# Designing an antibody against a Bdellovibrionales ferredoxin-type protein

The target is a 2Fe-2S ferredoxin-type domain-containing protein from Bdellovibrionales.

Target sequence, possibly a single domain: MPKIKFSKANREDLEVENGETLMQALTSRGVPVASSCSGKLVCAKCYVQVTDGSYNLSMPDQEERDFMEVKGIDKNCRMACACKVEGDITIDTPYW

Starting antibody Fv, numbered sequentially along each chain: VH: EVQLVESGGGVVQPGGSLRLSCAASGFTLSDYAMSWIRQAPGKGLEWVSGIYADSGSTYYRDSVKGRFTISRDNSRKTLYLQMNSLRAEDTAVYYCARGLHAKRPHDGLAYWGQGTTVTVSS VL: DIVMTQTPLSLPVTPGEPASISCRSNQDSQDYRTYFWVEWYLQKPGQSPRLLIYKIPKRASGVPDRFSGSGAGTDFTLRISRVEAEDVGVYYCMQVSPDSRTFGQGTKVDIK

Modelled complex:
């Protein structure tokens, strides 16, 4: 099972299901993820920094890349609502 | 058993056309990402074109865009490469290849055919 | 465009010794704008290419554990811990991005 680790936050590692969106994996296990659009890639609040294991998230499609570029999201980030967990990752956000 | 067999290669003049076929067996063609890769005589590998699993979205290297068309016929279990406006630099052995895992739009090319030779010569 | 540059282009080896092949990109693999994975392939003389490493560091089925891939950012390495005679051939790295794939130039590995 894929494992989500937290680089700065004092949180236990999560074991998640392969293929869950990062938002689903976090919120269903009680980890807060900012969102005002219910995961529809509109509000730009659900970004996370991926500090390790970026290749274990689904490859960003053009919609996610264009959205992040327009919104000025930092380069090492992914939109939690738009990517799926496919292996072990280590993440952080500016709001934890 | 997964098998890929290319055919349709031959000798053609510059400006001509060929259609390559890749007969696929042992899997459901639409479930996997597929690619065409070529290798000119004595040269390295060059990726040519790909088609996504399920969606069927296509993508191409710049030098063939507008001239080549990748497609698939799932009922015939065949991948195609339609090559138009052929140039001398398109001379190569052409391989078809299948991605490793079903339902993944991008994956390692785990299965390869034997190749078919295209020669563009006047 | 993502360009993959391999070094060396020719690598004479002695069986039993380690060998390394470098692949360097002009773009950062971890930036969402230029995002890509790296794979490694071997083409033995007279054969079709064979997948060795996909989604670094994963080895393809049937690939011996003497092969390993590593790297991130712009620098990637294929290592053979103890070269064997059957390892001769041309090794290619390949970037895999959402819209393209690009091979490196190849590294020809031969016995000294």
């Amino acid at each position: 099972m894929p494992k989500i680790k937290f680089s700065k936050a004092n949180r236990e590692d999560l074991e998640v299901e392969n293929g869950e969106t990062l938002m689903q994996a976090l919120t269903s296990r009680g980890v807060p993820v900012a969102s005002s659009c219910s995961g529809k890639l509109v509000c730009a609040k659900c970004y996370v920094q991926v500090t390790d294991g970026s290749y274990n998230l689904s490859m960003p499609d053009q919609e996610e890349r264009d959205f992040m570029e327009v919104k000025g999201i930092d380069k090492n980030c992914r939109m939690a609502c738009a990517c799926k967990v496919e292996g072990d990752i280590t993440i952080d956000t500016p709001y934890w | 058993e997964v098998q890929l067999v290319e055919s349709g290669g031959g000798v053609v003049q510059p400006g001509g056309s060929l259609r390559l076929s890749c007969a696929a067996s042992g899997f459901t063609l639409s479930d996997y990402a597929m690619s065409w890769i070529r290798q000119a005589p004595g040269k390295g590998l060059e990726w040519v074109s790909g088609i996504y699993a399920d969606s069927g979205s296509t993508y191409y290297r710049d030098s063939v865009k507008g001239r080549f068309t990748i497609s698939r016929d799932n009922s015939r279990k065949t991948l195609y490469l339609q090559m138009n406006s052929l140039r001398a630099e398109d001379t190569a052995v052409y391989y078809c290849a299948r991605g490793l895992h079903a339902k993944r739009p991008h994956d390692g090319l785990a299965y390869w055919g034997q190749g078919t030779t295209v020669t563009v010569s006047s | 465009d993502i360009v993959m540059t391999q070094t060396p282009l020719s690598l004479p080896v002695t069986p039993g010794e380690p060998a390394s092949i470098s692949c360097r990109s002009n773009q950062d693999s971890q930036d969402y704008r230029t995002y890509f994975w790296v794979e490694w392939y071997l083409q033995k003389p007279g054969q079709s290419p064979r997948l060795l490493i996909y989604k670094i560091p994963k080895r393809a089925s049937g690939v011996p554990d003497r092969f390993s891939g590593s790297g991130a950012g712009t620098d990637f390495t294929l290592r053979i811990s103890r070269v064997e005679a059957e390892d001769v051939g041309v090794y290619y790295c390949m970037q895999v991005s959402p819209d393209s794939r690009t091979f490196g130039q190849g590294t020809k590995v031969d016995i000294k």

Every structure and outcome here is a computational prediction, with no laboratory measurement behind it.

## 1. Light-chain Y32F and V96T

Q: Light-chain Y32, in CDR-L1, lies against target M68, E69 and I73 through K75, hydrogen-bonding to the backbone there. Light-chain V96 rests on target M59. What happens when Y32F removes a hydroxyl and V96T adds one?

A: The pair is predicted to be very harmful, leaving no reliable model of the complex. Lost hydrogen bonds or a polar group beside methionine could be responsible, but this mutant cannot separate them.

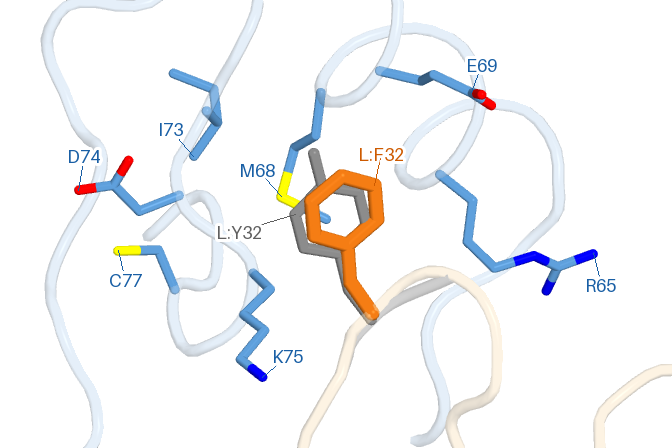
Light-chain Y32F near target M68, E69, I73 and K75, with the old side chain gray, the new one orange and target residues blue. The close-ups each come from a single predicted structure, whose polar contacts are dashed; the description keeps to bonds found in a majority of the models.

## 2. Heavy-chain R104G and light-chain Y32S

Q: Heavy-chain R104, in CDR-H3, forms a salt bridge with target E86. How does the design fare if it becomes glycine while light-chain Y32 shrinks to serine?

A: This mutant is predicted to be severely harmful, and its placement becomes uncertain. Serine keeps a hydroxyl but cannot cover the surface the ring did. Glycine removes a charge and may loosen its loop, so either mutation could contribute.

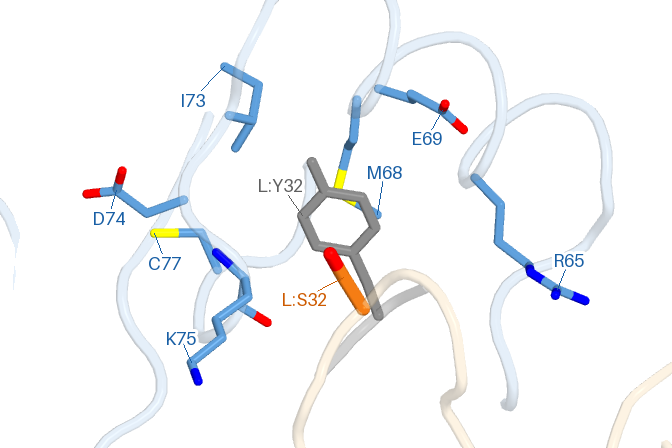
Light-chain Y32S beside target M68, E69, I73 and K75.

## 3. Heavy-chain R104G and light-chain Y32E

Q: Suppose heavy-chain R104G again removes the bridge to target E86, while light-chain Y32, next to target K75, becomes glutamate. What follows?

A: Again the combination is predicted to be very harmful, with no dependable binding arrangement. Glutamate can pair with lysine, but target E69 and D74 may repel it. The glycine's share remains unknown.

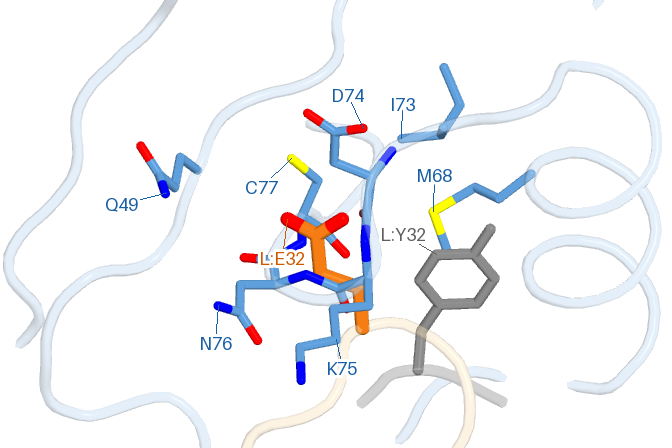
Light-chain Y32E, overlaid on the baseline's pose, near target M68, D74 and K75.

## 4. Light-chain Y32K and R33Y

Q: Light-chain R33 only grazes target E69 and K75, whereas its neighbor Y32 packs against both. What if Y32K and R33Y swap the order of ring and positive charge?

A: The swap is predicted to be strongly harmful, and no convincing complex emerges. A ring one position along probably cannot fill the same space, although both mutations are suspects.

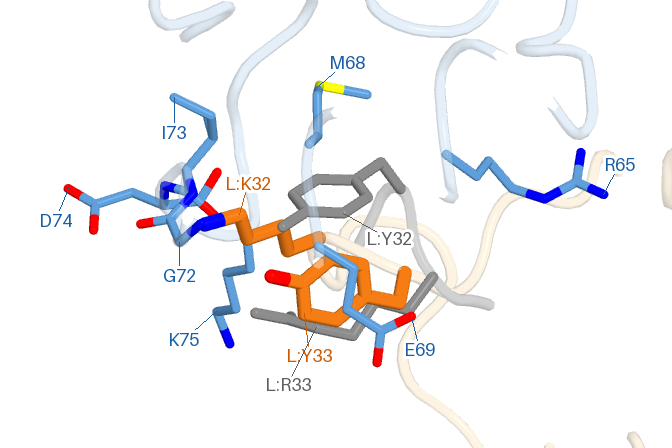
Light-chain Y32K and R33Y, overlaid on the baseline's pose, near target R65, E69 and K75.

## 5. Light-chain Q30W

Q: Light-chain Q30 brushes target S54, K75 and N76. What does a large aromatic side chain do at this polar edge?

A: Q30W is predicted to be very harmful, giving no trustworthy docked structure. Such faint contacts do not explain the loss. Tryptophan may crowd the site or reshape CDR-L1.

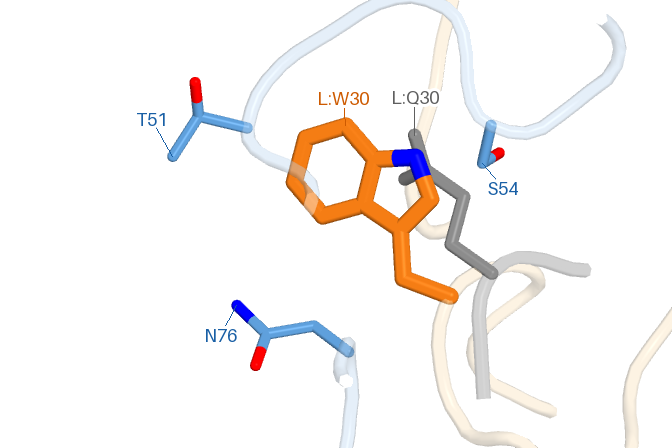
Light-chain Q30W near target T51, S54 and N76.

## 6. Light-chain W37R

Q: Light-chain W37 packs against target Y55 and M59. What comes of trading its ring for a long, positively charged side chain?

A: W37R is predicted to be helpful and becomes the baseline. Arginine still contacts target M59, while adding a hydrogen bond to the backbone of target L57 and a salt bridge with target E86. Its hydrocarbon stem apparently preserves some packing as its tip reaches polar partners that tryptophan left unused.

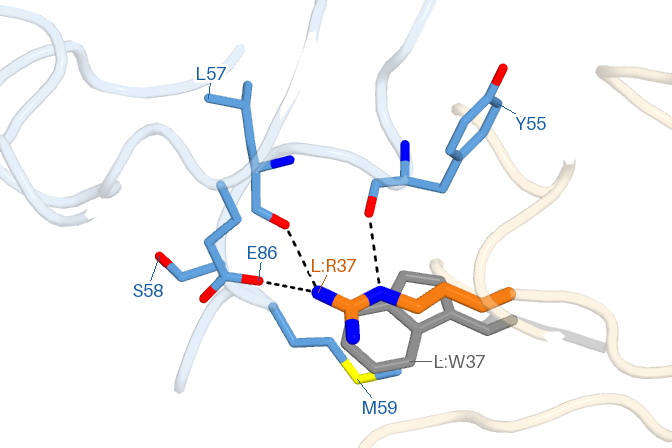
Light-chain W37R among target Y55, L57, M59 and E86.

## 7. Light-chain D28F and R33N

Q: In the new baseline, light-chain D28 only skims target K75, and light-chain R33 leans on target E69. What is the effect of making both uncharged with D28F and R33N?

A: Together they are predicted to be highly harmful, and the antibody has no clear placement. Each original residue sits near an opposite charge on the target, so weaker electrostatic attraction is one possible cause.

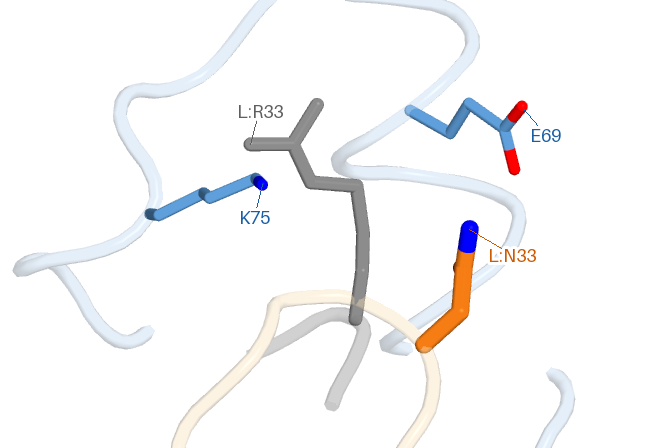
Light-chain R33N near target E69 and K75.

## 8. Light-chain R33W and K55N

Q: Light-chain R33 contacts target E69, and light-chain K55, in CDR-L2, forms a salt bridge with target E86. How do tryptophan and asparagine serve in their places?

A: This pair is predicted to be very harmful, without a credible model of the complex. Both mutations remove positive charge near target glutamates, and tryptophan adds bulk. Their individual costs cannot be told apart.

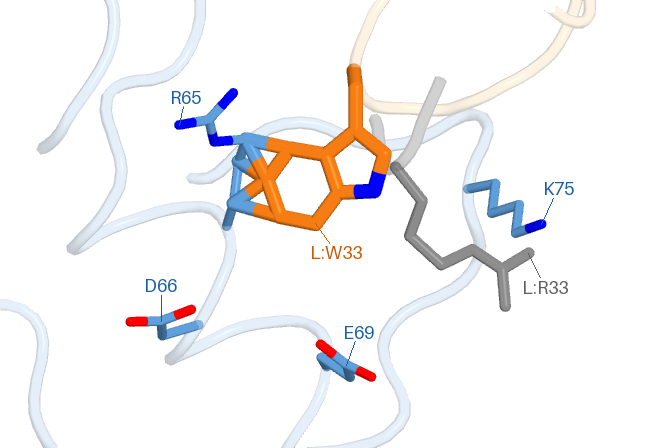
Light-chain R33W near target R65, D66, E69 and K75.

## 9. Light-chain D28A

Q: Light-chain D28 forms a salt bridge with target K75 in the starting design, but makes only marginal contact in the baseline. What does alanine do here?

A: Even alone, D28A is predicted to be severely harmful, leaving the binding mode unresolved. The slight contact does not account for this. Aspartate may attract the lysine at a distance or help shape CDR-L1.

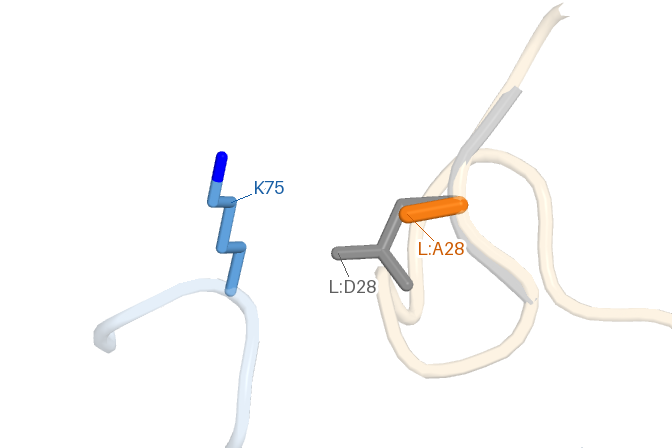
Light-chain D28A near target K75.

## 10. Light-chain D31S

Q: Light-chain D31 packs against target K75. How does serine, small and polar but uncharged, compare?

A: D31S is predicted to be very harmful, and no reliable complex forms in the model. Taken with D28A, this suggests that the target lysine favors an acidic neighborhood, though altered loop shape could also explain both.

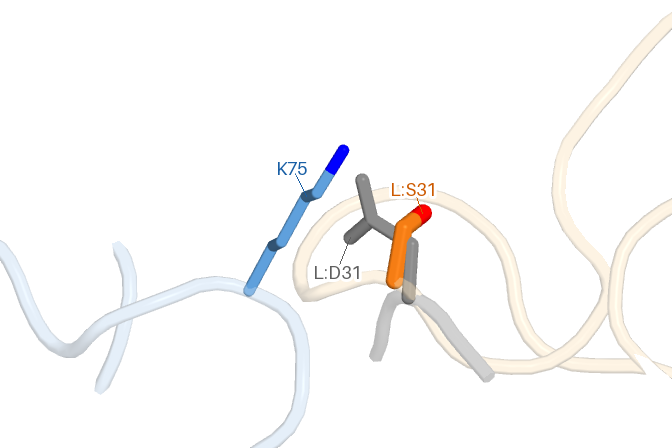
Light-chain D31S, overlaid on the baseline's pose, near target K75.

## 11. Light-chain F36M and P98Y

Q: Light-chain F36 has no consistent contact with the target, while light-chain P98, in CDR-L3, rests on target M59 and R65. What do F36M and P98Y do together?

A: They are predicted to be helpful, and both enter the baseline. Light-chain Y98 covers target M59, P60 and D61, M36 still makes no consistent target contact, and Y32 stops packing on target I73. The broad ring against methionine and proline is a plausible source of the gain, but an indirect effect of F36M cannot be excluded.

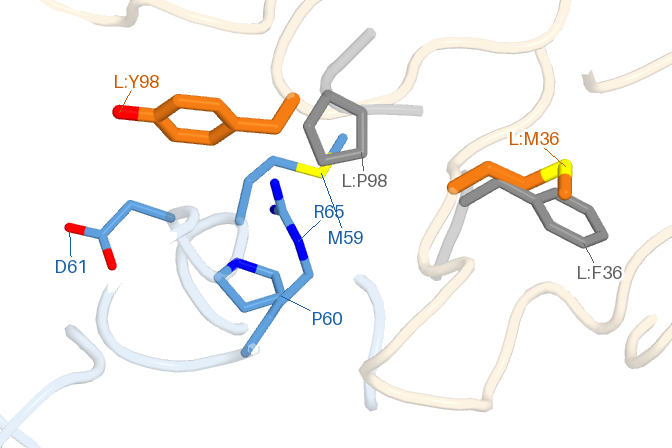
Light-chain P98Y and F36M, with target M59, P60, D61 and R65.

## 12. Light-chain D31E and Y32T

Q: Light-chain D31 still touches target K75. Light-chain Y32 now packs on target R65, M68, E69, D74 and K75 and hydrogen-bonds to the nearby backbone. What if D31E lengthens the acid while Y32T replaces the ring?

A: The mutant is predicted to be strongly harmful, with no settled position on the target. Since the negative charge survives, the missing ring is a likely cause, though glutamate's extra length may matter too.

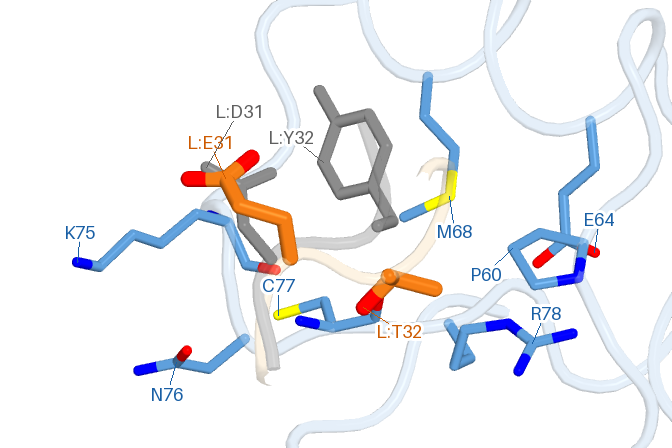
Light-chain Y32T and D31E, overlaid on the baseline's pose, near target M68, K75 and N76.

## 13. Light-chain S97Y

Q: Light-chain S97 makes glancing contact with target M59. What results from putting a second tyrosine beside light-chain Y98?

A: S97Y is predicted to be very harmful, and the modelled complex becomes unreliable. The contacts offer little explanation. With light-chain V96 and Y98 already on the methionine, there may be no room for another ring.

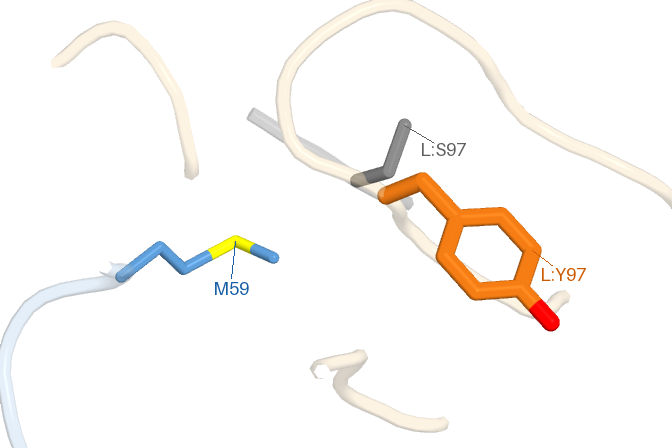
Light-chain S97Y near target M59.

## 14. Heavy-chain R104P

Q: In this baseline, heavy-chain R104 touches target N18 and E86 only lightly. How does a rigid, uncharged proline fare?

A: R104P is predicted to be harmless, scarcely changing the outcome, and the baseline keeps arginine. The proline makes no lasting target contact. Heavy-chain P105 now packs on target E86, while heavy-chain H106 leaves target M59. The arginine seems dispensable here, perhaps because light-chain R37 and K55 already pair with that glutamate.

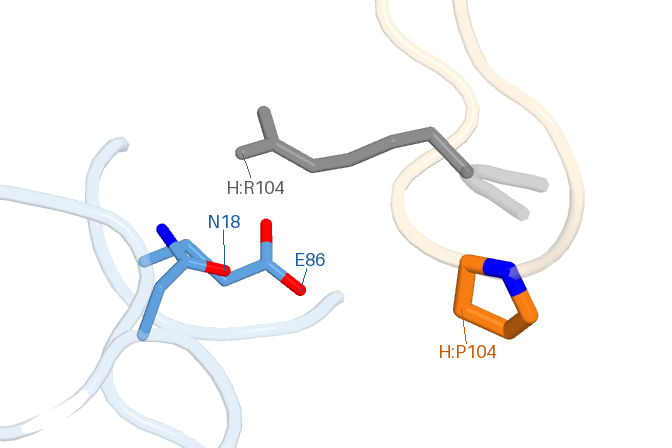
Heavy-chain R104P near target N18 and E86.

## 15. Light-chain Y35F and P57L

Q: Light-chain Y35 packs on target S54, M59 and P60 and hydrogen-bonds to the backbone of target S54 and L57. Light-chain P57, in CDR-L2, just reaches target Y55. What follows from Y35F with P57L?

A: The pair is predicted to be helpful and is carried forward. Light-chain F35 keeps the packing without the hydrogen bonds, and light-chain L57, I56 and R37 all now press on target Y55. Better burial of that tyrosine may explain the gain, although neither mutation is tested alone.

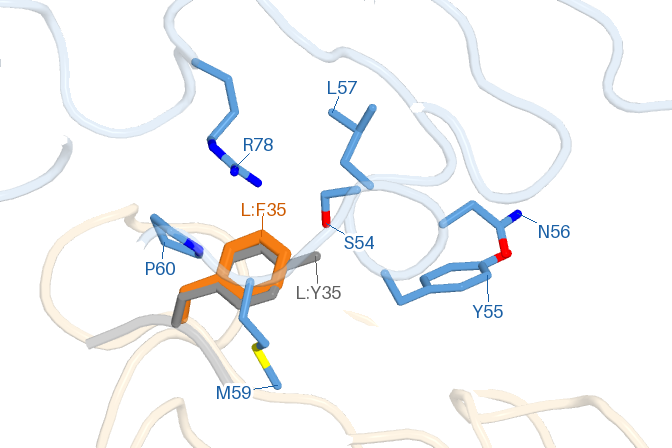
Light-chain Y35F among target S54, Y55, L57, M59 and P60.

## 16. Light-chain L57Y

Q: Light-chain L57 packs on target Y55. How does an aromatic partner compare with leucine?

A: L57Y is predicted to be harmless but brings no clear gain, so leucine stays. The new tyrosine also packs on target Y55, suggesting that this position needs nonpolar contact more than a particular shape.

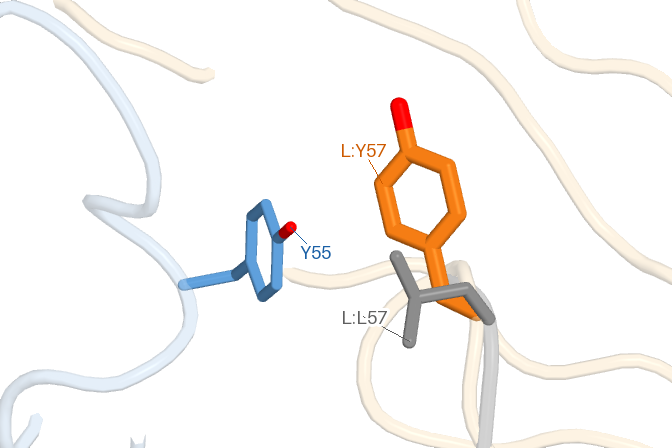
Light-chain L57Y beside target Y55.

## 17. Light-chain Y32F and L57V

Q: Light-chain Y32 hydrogen-bonds to the backbone of target M68, E69 and I73, and light-chain L57 rests on target Y55. What happens when Y32F and L57V trim both?

A: The combination is predicted to be harmless, about level with the baseline, which is unchanged. Light-chain F32 loses the hydroxyl's bonds but keeps its packing and its backbone-to-backbone hydrogen bond with target K75. Valine still reaches target Y55.

The ring therefore seems to matter more than the hydroxyl. This casts suspicion on light-chain V96T in the first mutant, although that earlier interface may have depended more on the hydroxyl.

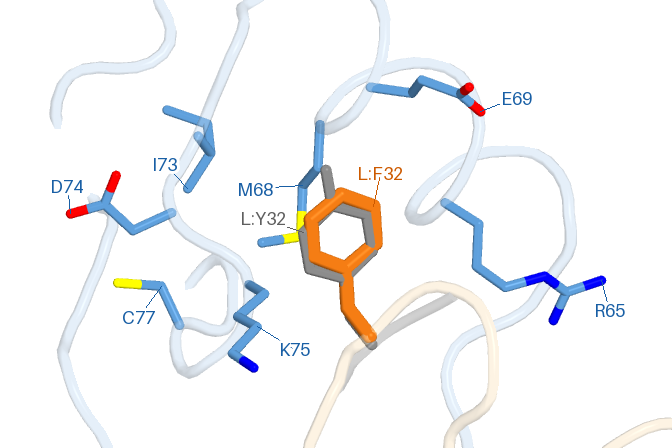
Light-chain Y32F among target R65, M68, E69, I73 and K75.

## 18. Light-chain F35P and L57V

Q: Light-chain F35 covers target S54, M59 and P60. What if it becomes proline while light-chain L57, against target Y55, becomes valine?

A: This mutant is predicted to be very harmful and is set aside. Light-chain P35 only grazes target S54, and V57 hardly reaches target Y55. Light-chain D28 loses its salt bridge with target K75, while Y32 loses its packing on target R65 and its hydrogen bond to target M68. Heavy-chain R104 gains a hydrogen bond to the backbone of target E86.

Because L57V is tolerated in the previous mutant, F35P is the likelier cause. It removes a ring and may distort CDR-L1.

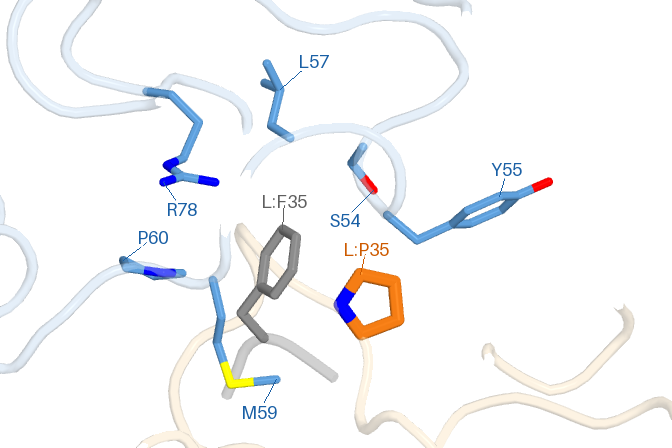
Light-chain F35P near target S54, Y55, M59 and P60.

## What the predictions favor

The best design is mutant 15, which is predicted to be far better than the start and has a confidently modelled interface. It carries light-chain Y35F, F36M, W37R, P57L and P98Y.

Final sequence: VH: EVQLVESGGGVVQPGGSLRLSCAASGFTLSDYAMSWIRQAPGKGLEWVSGIYADSGSTYYRDSVKGRFTISRDNSRKTLYLQMNSLRAEDTAVYYCARGLHAKRPHDGLAYWGQGTTVTVSS VL: DIVMTQTPLSLPVTPGEPASISCRSNQDSQDYRTFMRVEWYLQKPGQSPRLLIYKILKRASGVPDRFSGSGAGTDFTLRISRVEAEDVGVYYCMQVSYDSRTFGQGTKVDIK

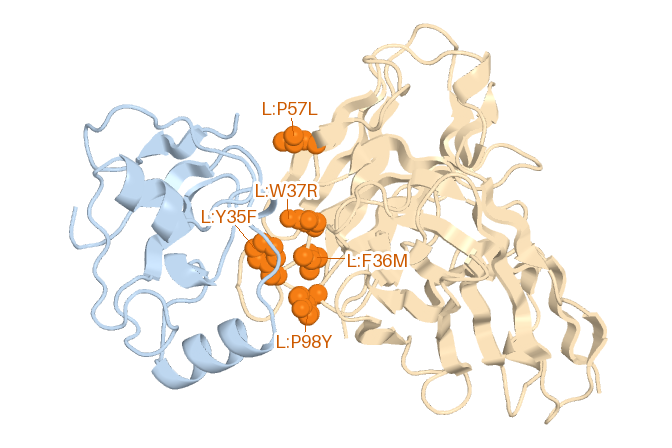
The final complex, with the target pale blue, the antibody pale orange and side chains that differ from the start as orange spheres.

The predictions favor an interface carried mainly by the light chain. Target M59 and P60 suit aromatic rings at light-chain 35 and 98, with light-chain V96 and heavy-chain H106 also on the methionine. Target Y55 accepts leucine, tyrosine or valine at light-chain 57. The target surface around M68, E69 and K75 favors a ring at light-chain 32, whose hydroxyl appears optional in the final design.

Charge matters at the edges of this packing. Target K75 favors aspartates at light-chain 28 and 31. Target E86 pairs with light-chain K55 and R37, and that arginine also hydrogen-bonds to the backbone of target Y55 and L57. Heavy-chain R104 bridges to the same glutamate but appears less important.

The predictions argue against neutralizing either aspartate, placing bulky rings at light-chain 30 or 97, and giving up the ring at light-chain 32 or 35. Mutations at light-chain 33 also warrant caution, although they and the ring losses are seen only alongside other changes.